Interviewer: The target is a bacterial iron-only hydrogenase system regulator, or possibly one domain of it: MATTIAVIGIIVEDMSSTPKLNAILHEHRTKIVGRMGLPYRQRGVHVISIVIDAPTEEISALTDRVSELPGVHAKTAYSNVVTDG

The starting design is an antibody Fv: VH: EVKLVESGGGLVQPGGSLRLACATSGFTFSDYYMSWVRQPPGKALEWLGFIRNKKFKDTTEYSASVKGRFTISRDNSQSSLYLQMNTLRAEDSATYYCARVSNRLLLALDYWGQGTLVTVSA VL: DIVMTQSPSSLAVSAGEKVTMNCKSSQSVVDYDGLAIFFAWYQQKPGQSPKLLIYWGSYRYSGVPDRFTGSGSGTDFALTISSVQAEDLAVYYCKQQYDPHTFGGGTKLEIK

The predicted pose of the binder on its target:
């Protein structure tokens, strides 16, 4: 199954969403190739960057699912890099 | 100066109801999450729940011990927090505190009221 | 729910002594990256409301004397008072706010 490499940028404004967010990301852990978290105290947000290698439909569904959490904002940058899974 | 003042405590019979209020001043109330915490006499603190700010539409979370019996609400125009307690039991007897929740401090409780005593007895 | 276990339940020391009290959580209270620690210490003096001492596991809240030090991460946390003063007589509570929110049972500090 063809996959692509994408970066998901996540801003967490509601800290009470953190456990559910982490659980969702954990469900996709075999497709997540890198993650960086930065608690940005000055602005009261947590910034998370995810590098994921997965089918486009899975990446899009993940982005939508995390964005449904209170105070969680996600955007995905898709690459032109296609992989054979 | 940030100030939180609880009121509405008193004596109530088992199965009864009581409504607590927390009047606040010295900060923009509608920007902050707020919490209720109780302490039975001589015992440890127990978190009861919190209510989110206006931006997140005043949504609530509760501890398992009070979910379904207690309701947290707020009036942002009056800078006031409320706790509606129904189906009260003897084990609900405690001093009830309101507290301000800080997202910047990872949901720590940075300001507390003086507490109001609730006694549930026959 | 995450259970917070404090030890000891009480202790008595002479003024000027160093004390350390511990809090253990039944599950990790840090996020996946280990950078955000959803853990705080509160002080409750006799007859008073609790006050925030330490947040993020180790940061002193405004106005808290530097003799108070929070340490630890993951599941094991400690509060150290480097030179106990008479006004430090209190019950100390740890609290996690990762999922959902729970307090420990408290450690009562007395001055001999």

How does it sit?

Designer: VH meets the target's E13 to S16 stretch, where a loop enters a helix, and reaches target R41 and Q42. VL covers target T18, P19 and N22 on that helix, the strand residues R35, P39 and H46, and R41. Antibody residues carry a VH or VL label and are numbered sequentially along each chain. All structures and binding effects here are computed, not measured.

Interviewer: The first trial is VL D31->S/A36->M/F38->Y. The aspartate hydrogen-bonds to target H46, the alanine has no stable contact, and the phenylalanine rests on target T18. What happens?

Designer: The set is computed to be favorable and becomes the incumbent. VL Y38 packs against target M15 and T18 and hydrogen-bonds to both, reaching M15 through its backbone. VL M36 lies against target M15 and H46, while VL S31 only grazes the surface. New hydrogen bonds also join the VL V30 and Y32 backbones to target N22, and VH N103 to the target E13 backbone. Added packing and bonding probably help, though no single mutation can take the credit.

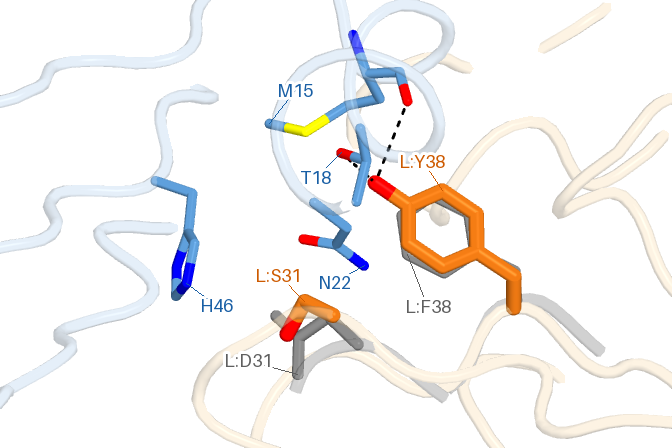
VL F38->Y/D31->S near target M15, T18, N22 and H46, with old side chains gray, new ones orange and target residues blue. In every panel, a dashed line is a polar contact in that particular model; a bond that most other predictions lack is treated as absent in the text.

Interviewer: What about VH Y33->K/N103->H? The tyrosine packs against and hydrogen-bonds to target D14, and the asparagine bonds to the target backbone at E13 and M15.

Designer: That is computed to be strongly unfavorable. VH K33 forms a salt bridge with target D14, but the ring's packing is gone. VH H103 trades the backbone bond at target M15 for one at G44, and VL V30 loses its bond to target N22. A new charge pair apparently cannot repay those losses.

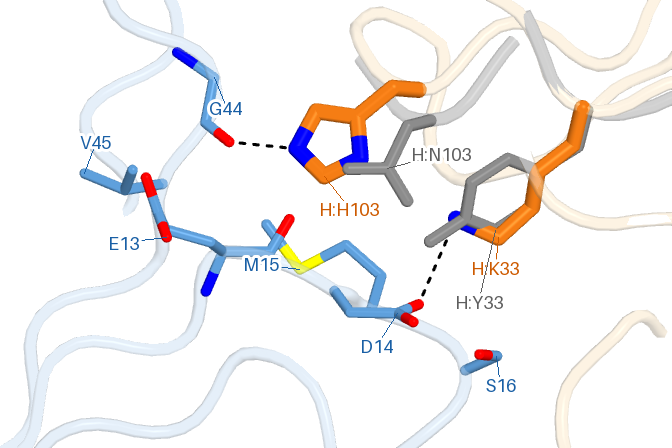
VH N103->H/Y33->K beside target E13, D14, M15 and G44.

Interviewer: VL Y98 lies against target P19 and hydrogen-bonds to N22. How does VL Y98->Q fare?

Designer: This mutation alone is computed to be strongly unfavorable. Glutamine still touches target P19 but makes no bond to N22. Tyrosine's rigid ring probably holds its hydroxyl where a flexible polar side chain cannot substitute.

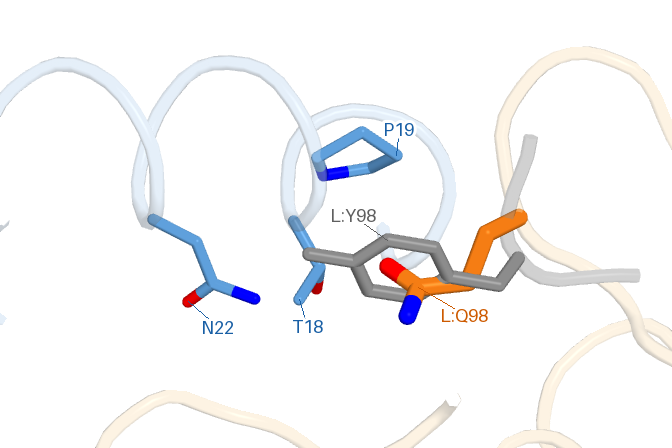
VL Y98->Q with target T18, P19 and N22.

Interviewer: Next is VH K55->R/L107->F with VL D33->R. The lysine pairs with target E13, the leucine rests on target M15 and S16, and the aspartate touches target G37 and bonds to H46.

Designer: Together they are computed to be strongly unfavorable. No reliable pose emerges, so the new contacts are unknown. Crowding by larger side chains, or the charge reversal at VL 33, could be responsible.

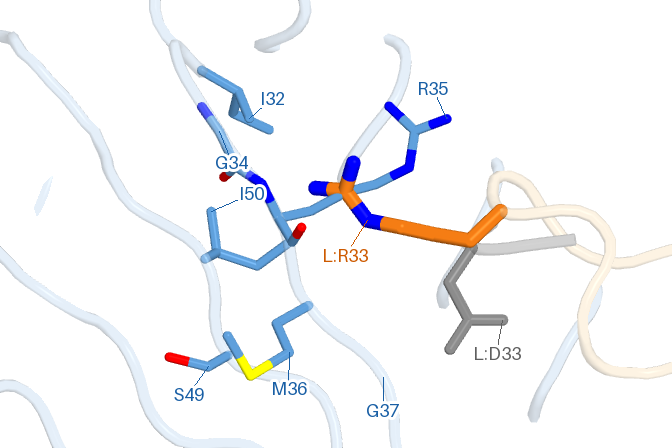
VL D33->R, with the variant laid onto the earlier design's pose, near target R35, G37 and I50.

Interviewer: And VH R104->S with VL M36->P/Y59->K? The arginine bonds to the target Q42 backbone and touches G44, the methionine contacts target M15 and H46, and the tyrosine packs against and bonds to target R41.

Designer: The result is computed to be unfavorable. VH S104 and VL K59 make no lasting contact, VL P36 touches target P39 instead, and VL backbone bonds to target N22 and R35 disappear. Proline may distort its loop, and lysine is a poor partner for the positive target R41.

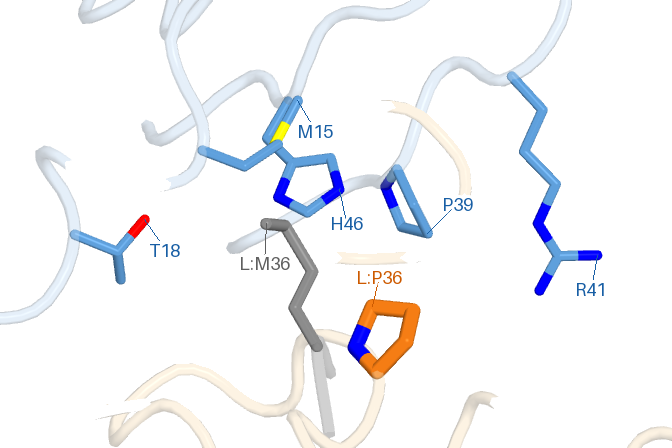
VL M36->P among target M15, P39 and H46.

Interviewer: VH R104->H/L106->Y changes that same arginine, plus a leucine resting on target M15. What follows?

Designer: The pair is computed to be roughly neutral, so the incumbent stays. VH Y106 keeps the contact with target M15 and adds a hydrogen bond to H46, but VH H104 only brushes the target. VL M36 shifts from target M15 to T18, and VL loses a contact with target P39 and a bond to R41. Gains and losses plausibly cancel.

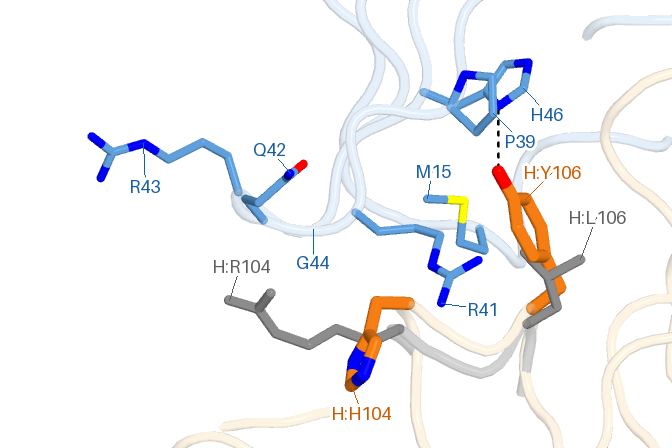
VH R104->H/L106->Y with target M15, R41, G44 and H46.

Interviewer: How about VH L107->Y with VL Y98->P? The leucine sits on target M15 and S16, and the tyrosine engages target P19 and N22.

Designer: This trial is computed to be strongly unfavorable, and there is no trustworthy pose to read contacts from. Proline cannot supply tyrosine's hydroxyl, and a ring at VH 107 may be too bulky, but the two effects cannot be separated.

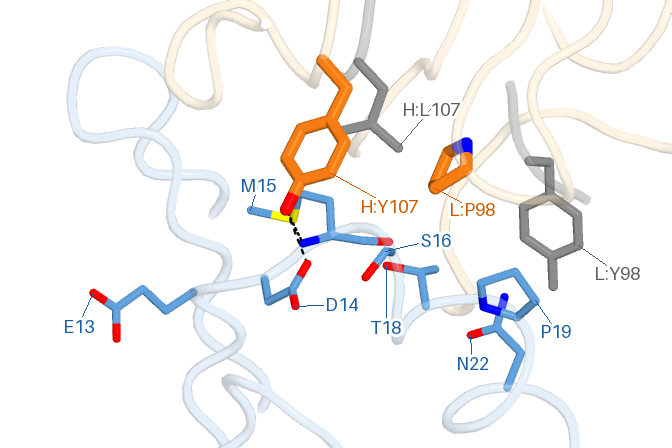
VH L107->Y and VL Y98->P with target M15, S16, P19 and N22.

Interviewer: VH F56->L/L107->G alters that leucine again, along with a phenylalanine lying against target E13, D14 and G71.

Designer: Shrinking both is computed to be strongly unfavorable. VH L56 keeps target D14 and G71 but misses E13, and VH G107 has no stable contact. VH N103 also loses both bonds to the target backbone, and VL V30 its bond to target N22. The lost packing may have supported those hydrogen bonds.

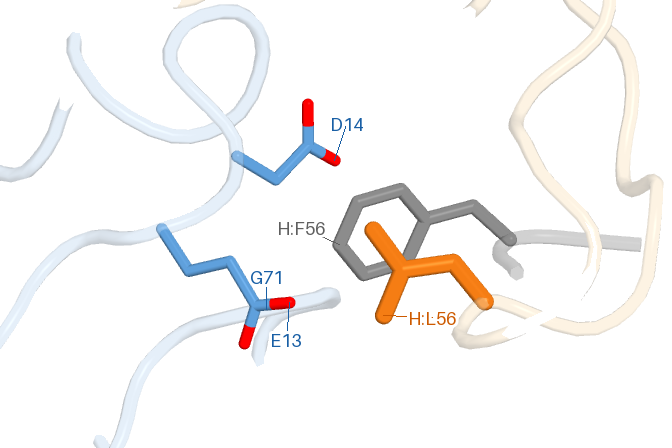
VH F56->L beside target E13, D14 and G71.

Interviewer: What of VH Y33->V/L107->T, replacing the tyrosine on target D14 and the leucine on target M15 and S16?

Designer: It is computed to be strongly unfavorable too. VH T107 retains both contacts, but VH V33 leaves target D14, and VL Y38 loses its hold on target M15. New contacts elsewhere, including a salt bridge from VH E61 to target K20, do not compensate. Losing the tyrosine is a plausible cause, though threonine may contribute.

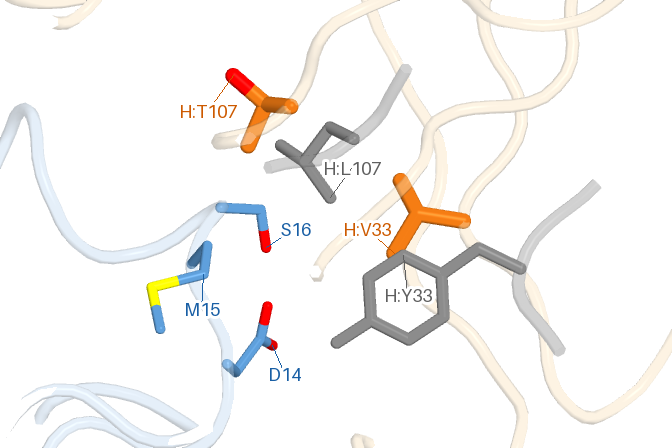
VH L107->T/Y33->V near target D14, M15 and S16.

Interviewer: Consider VL S31->D/L35->K/M36->L. The serine skims target T18, N22 and H46, the leucine contacts target G37 and P39, and the methionine meets target M15 and H46.

Designer: The effect is computed to be about neutral, and the mutations are not kept. VL D31 regains its bond to target H46, VL K35 bonds to the target G37 backbone, and VL L36 packs against target P39 and H46. Losing both VL backbone bonds to target N22 and a contact with L25 may offset this.

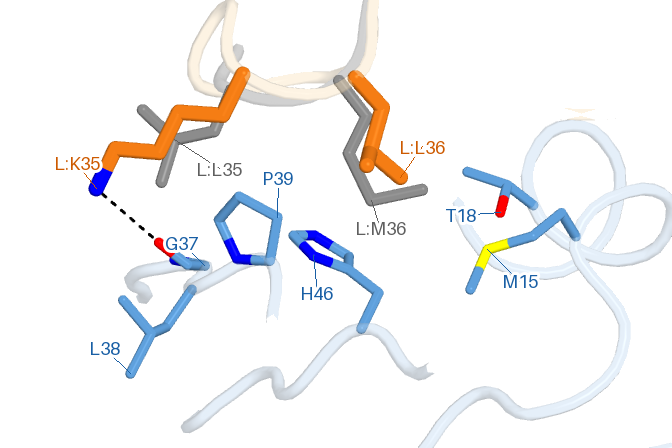
VL M36->L/L35->K with target M15, G37, P39 and H46.

Interviewer: What does VL Y98->V do, given the tyrosine's contacts with target P19 and N22?

Designer: Valine is computed to be strongly unfavorable. Like glutamine, it touches target P19 without bonding to N22. A polar and a nonpolar replacement fare alike, suggesting that contact with that proline is not enough without tyrosine's reach and hydroxyl.

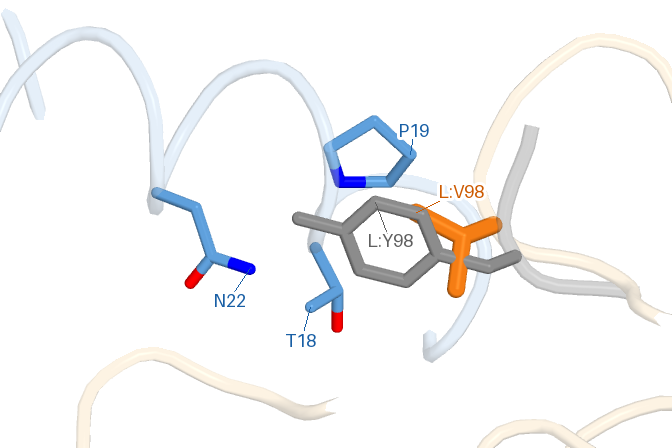
VL Y98->V beside target T18, P19 and N22.

Interviewer: Then VL S31->K/Y32->R? The serine makes only glancing contact. The tyrosine packs against target L25, R35 and I50, while its backbone bonds to target N22 and R35.

Designer: These mutations are computed to be strongly unfavorable. VL K31 merely grazes target N22, and VL R32 target H26, while neighbors lose contacts with target N22 and G37. Two positive side chains probably suit this partly hydrophobic patch poorly, especially beside target R35.

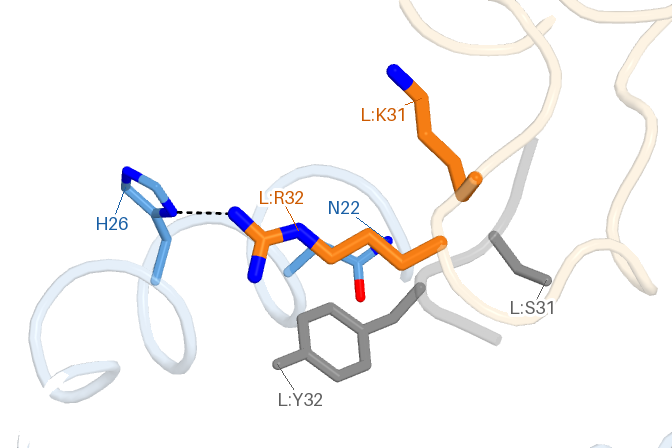
VL Y32->R/S31->K, with the old binder laid onto the new pose, near target N22 and H26.

Interviewer: Take VH D58->E with VL Y59->D. The aspartate has no stable target contact, and the tyrosine packs against and hydrogen-bonds to target R41.

Designer: This pair is computed to be favorable and is carried forward. VL D59 forms a salt bridge with target R41, while VH E58 still makes no lasting contact. Charge pairing is the likely reason, consistent with lysine losing contact at VL 59 earlier, although neither mutation is tested alone.

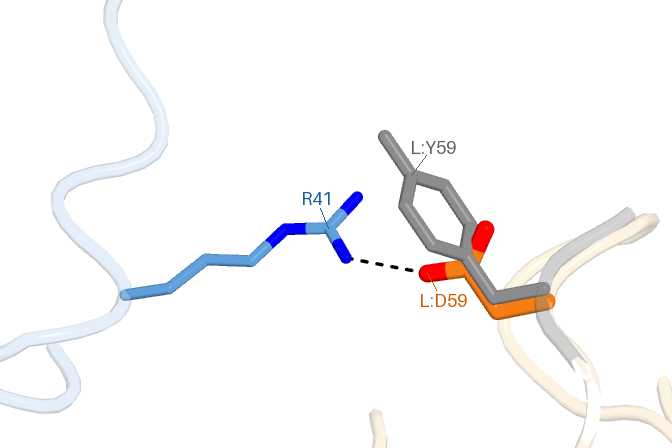
VL Y59->D with target R41.

Interviewer: VL Q97 has no persistent contact with the target. What about VL Q97->N?

Designer: The shorter amide is computed to be favorable, giving a new incumbent. VL N97 makes no stable target contact either, so the contacts do not explain the gain.

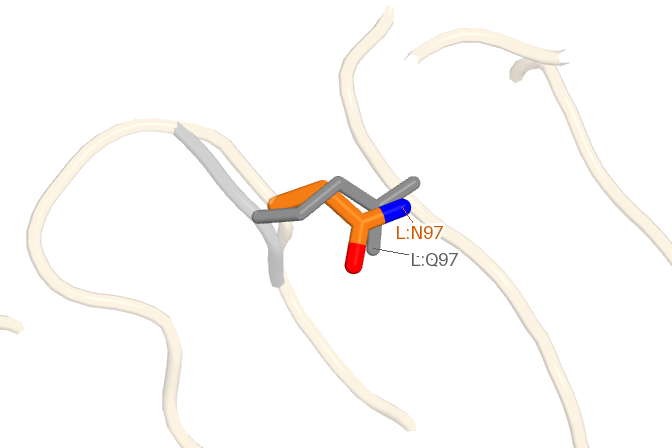
VL Q97->N, with no target residue close enough to be drawn.

Interviewer: And VH R52->Y with VL D99->K? The arginine forms a salt bridge with target D14 and a hydrogen bond to S16, and the aspartate touches target P19.

Designer: Against the incumbent, this is computed to be unfavorable. VH Y52 hydrogen-bonds to target D14 and S16, and VL K99 still touches target P19. However, the salt bridge goes, as does packing by VH Y33 and F50. Those losses may explain the result, though the VL charge reversal could also matter.

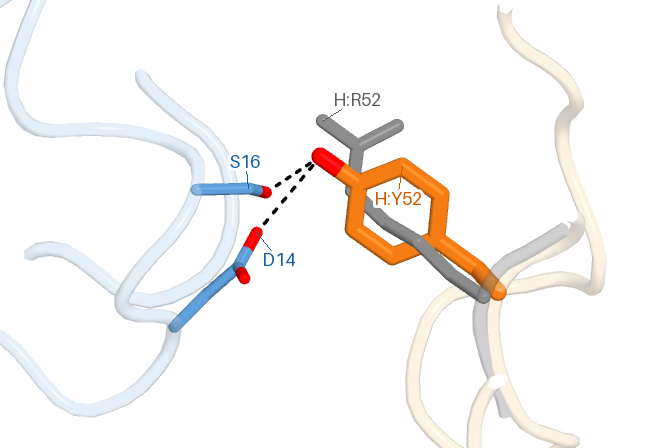
VH R52->Y beside target D14 and S16.

Interviewer: Which design comes out best overall?

Designer: The one carrying VH D58->E and VL D31->S/A36->M/F38->Y/Y59->D/Q97->N. It is computed to be far more favorable than the start, with a confidently predicted interface. Its sequence is: VH: EVKLVESGGGLVQPGGSLRLACATSGFTFSDYYMSWVRQPPGKALEWLGFIRNKKFKETTEYSASVKGRFTISRDNSQSSLYLQMNTLRAEDSATYYCARVSNRLLLALDYWGQGTLVTVSA VL: DIVMTQSPSSLAVSAGEKVTMNCKSSQSVVSYDGLMIYFAWYQQKPGQSPKLLIYWGSDRYSGVPDRFTGSGSGTDFALTISSVQAEDLAVYYCKQNYDPHTFGGGTKLEIK

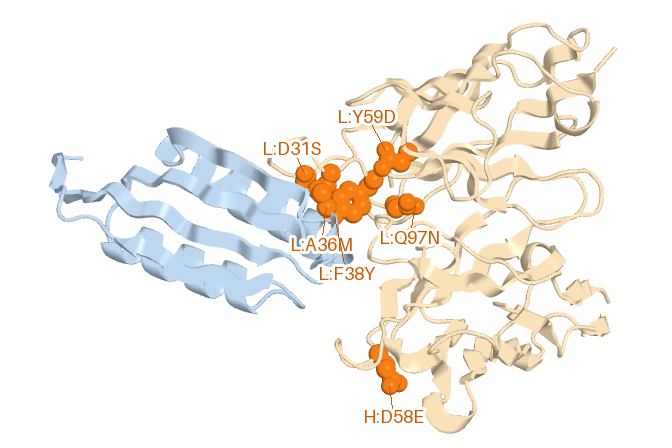
The whole final complex, with the target pale blue, the binder pale orange and side chains that differ from the start as orange spheres.

Interviewer: So what does this target want from a binder?

Designer: Around the acidic target E13 and D14, the predictions favor positive charges at VH R52 and K55, together with aromatic packing from VH Y33 and F56. Around target M15, they favor hydrophobic side chains at VH L107 and VL M36, with VH N103 and VL Y38 bonding to the target backbone. Target P19 and N22 call for tyrosine at VL 98, the clearest single-position evidence. VL Y32 suits the patch at target L25 and I50, aspartate at VL 59 suits target R41, and asparagine is preferred to glutamine at VL 97.

The predictions argue against replacing the tyrosines at VL 98, VL 32 or VH 33, putting positive charges at VL 31 to 33, or swapping out VH L107, although all but the first of these rest on combined mutations. VH 104 and 106 and VL 35 and 36 appear to tolerate some change. Throughout, a new bond seems to help most when the surrounding packing and backbone hydrogen bonds survive.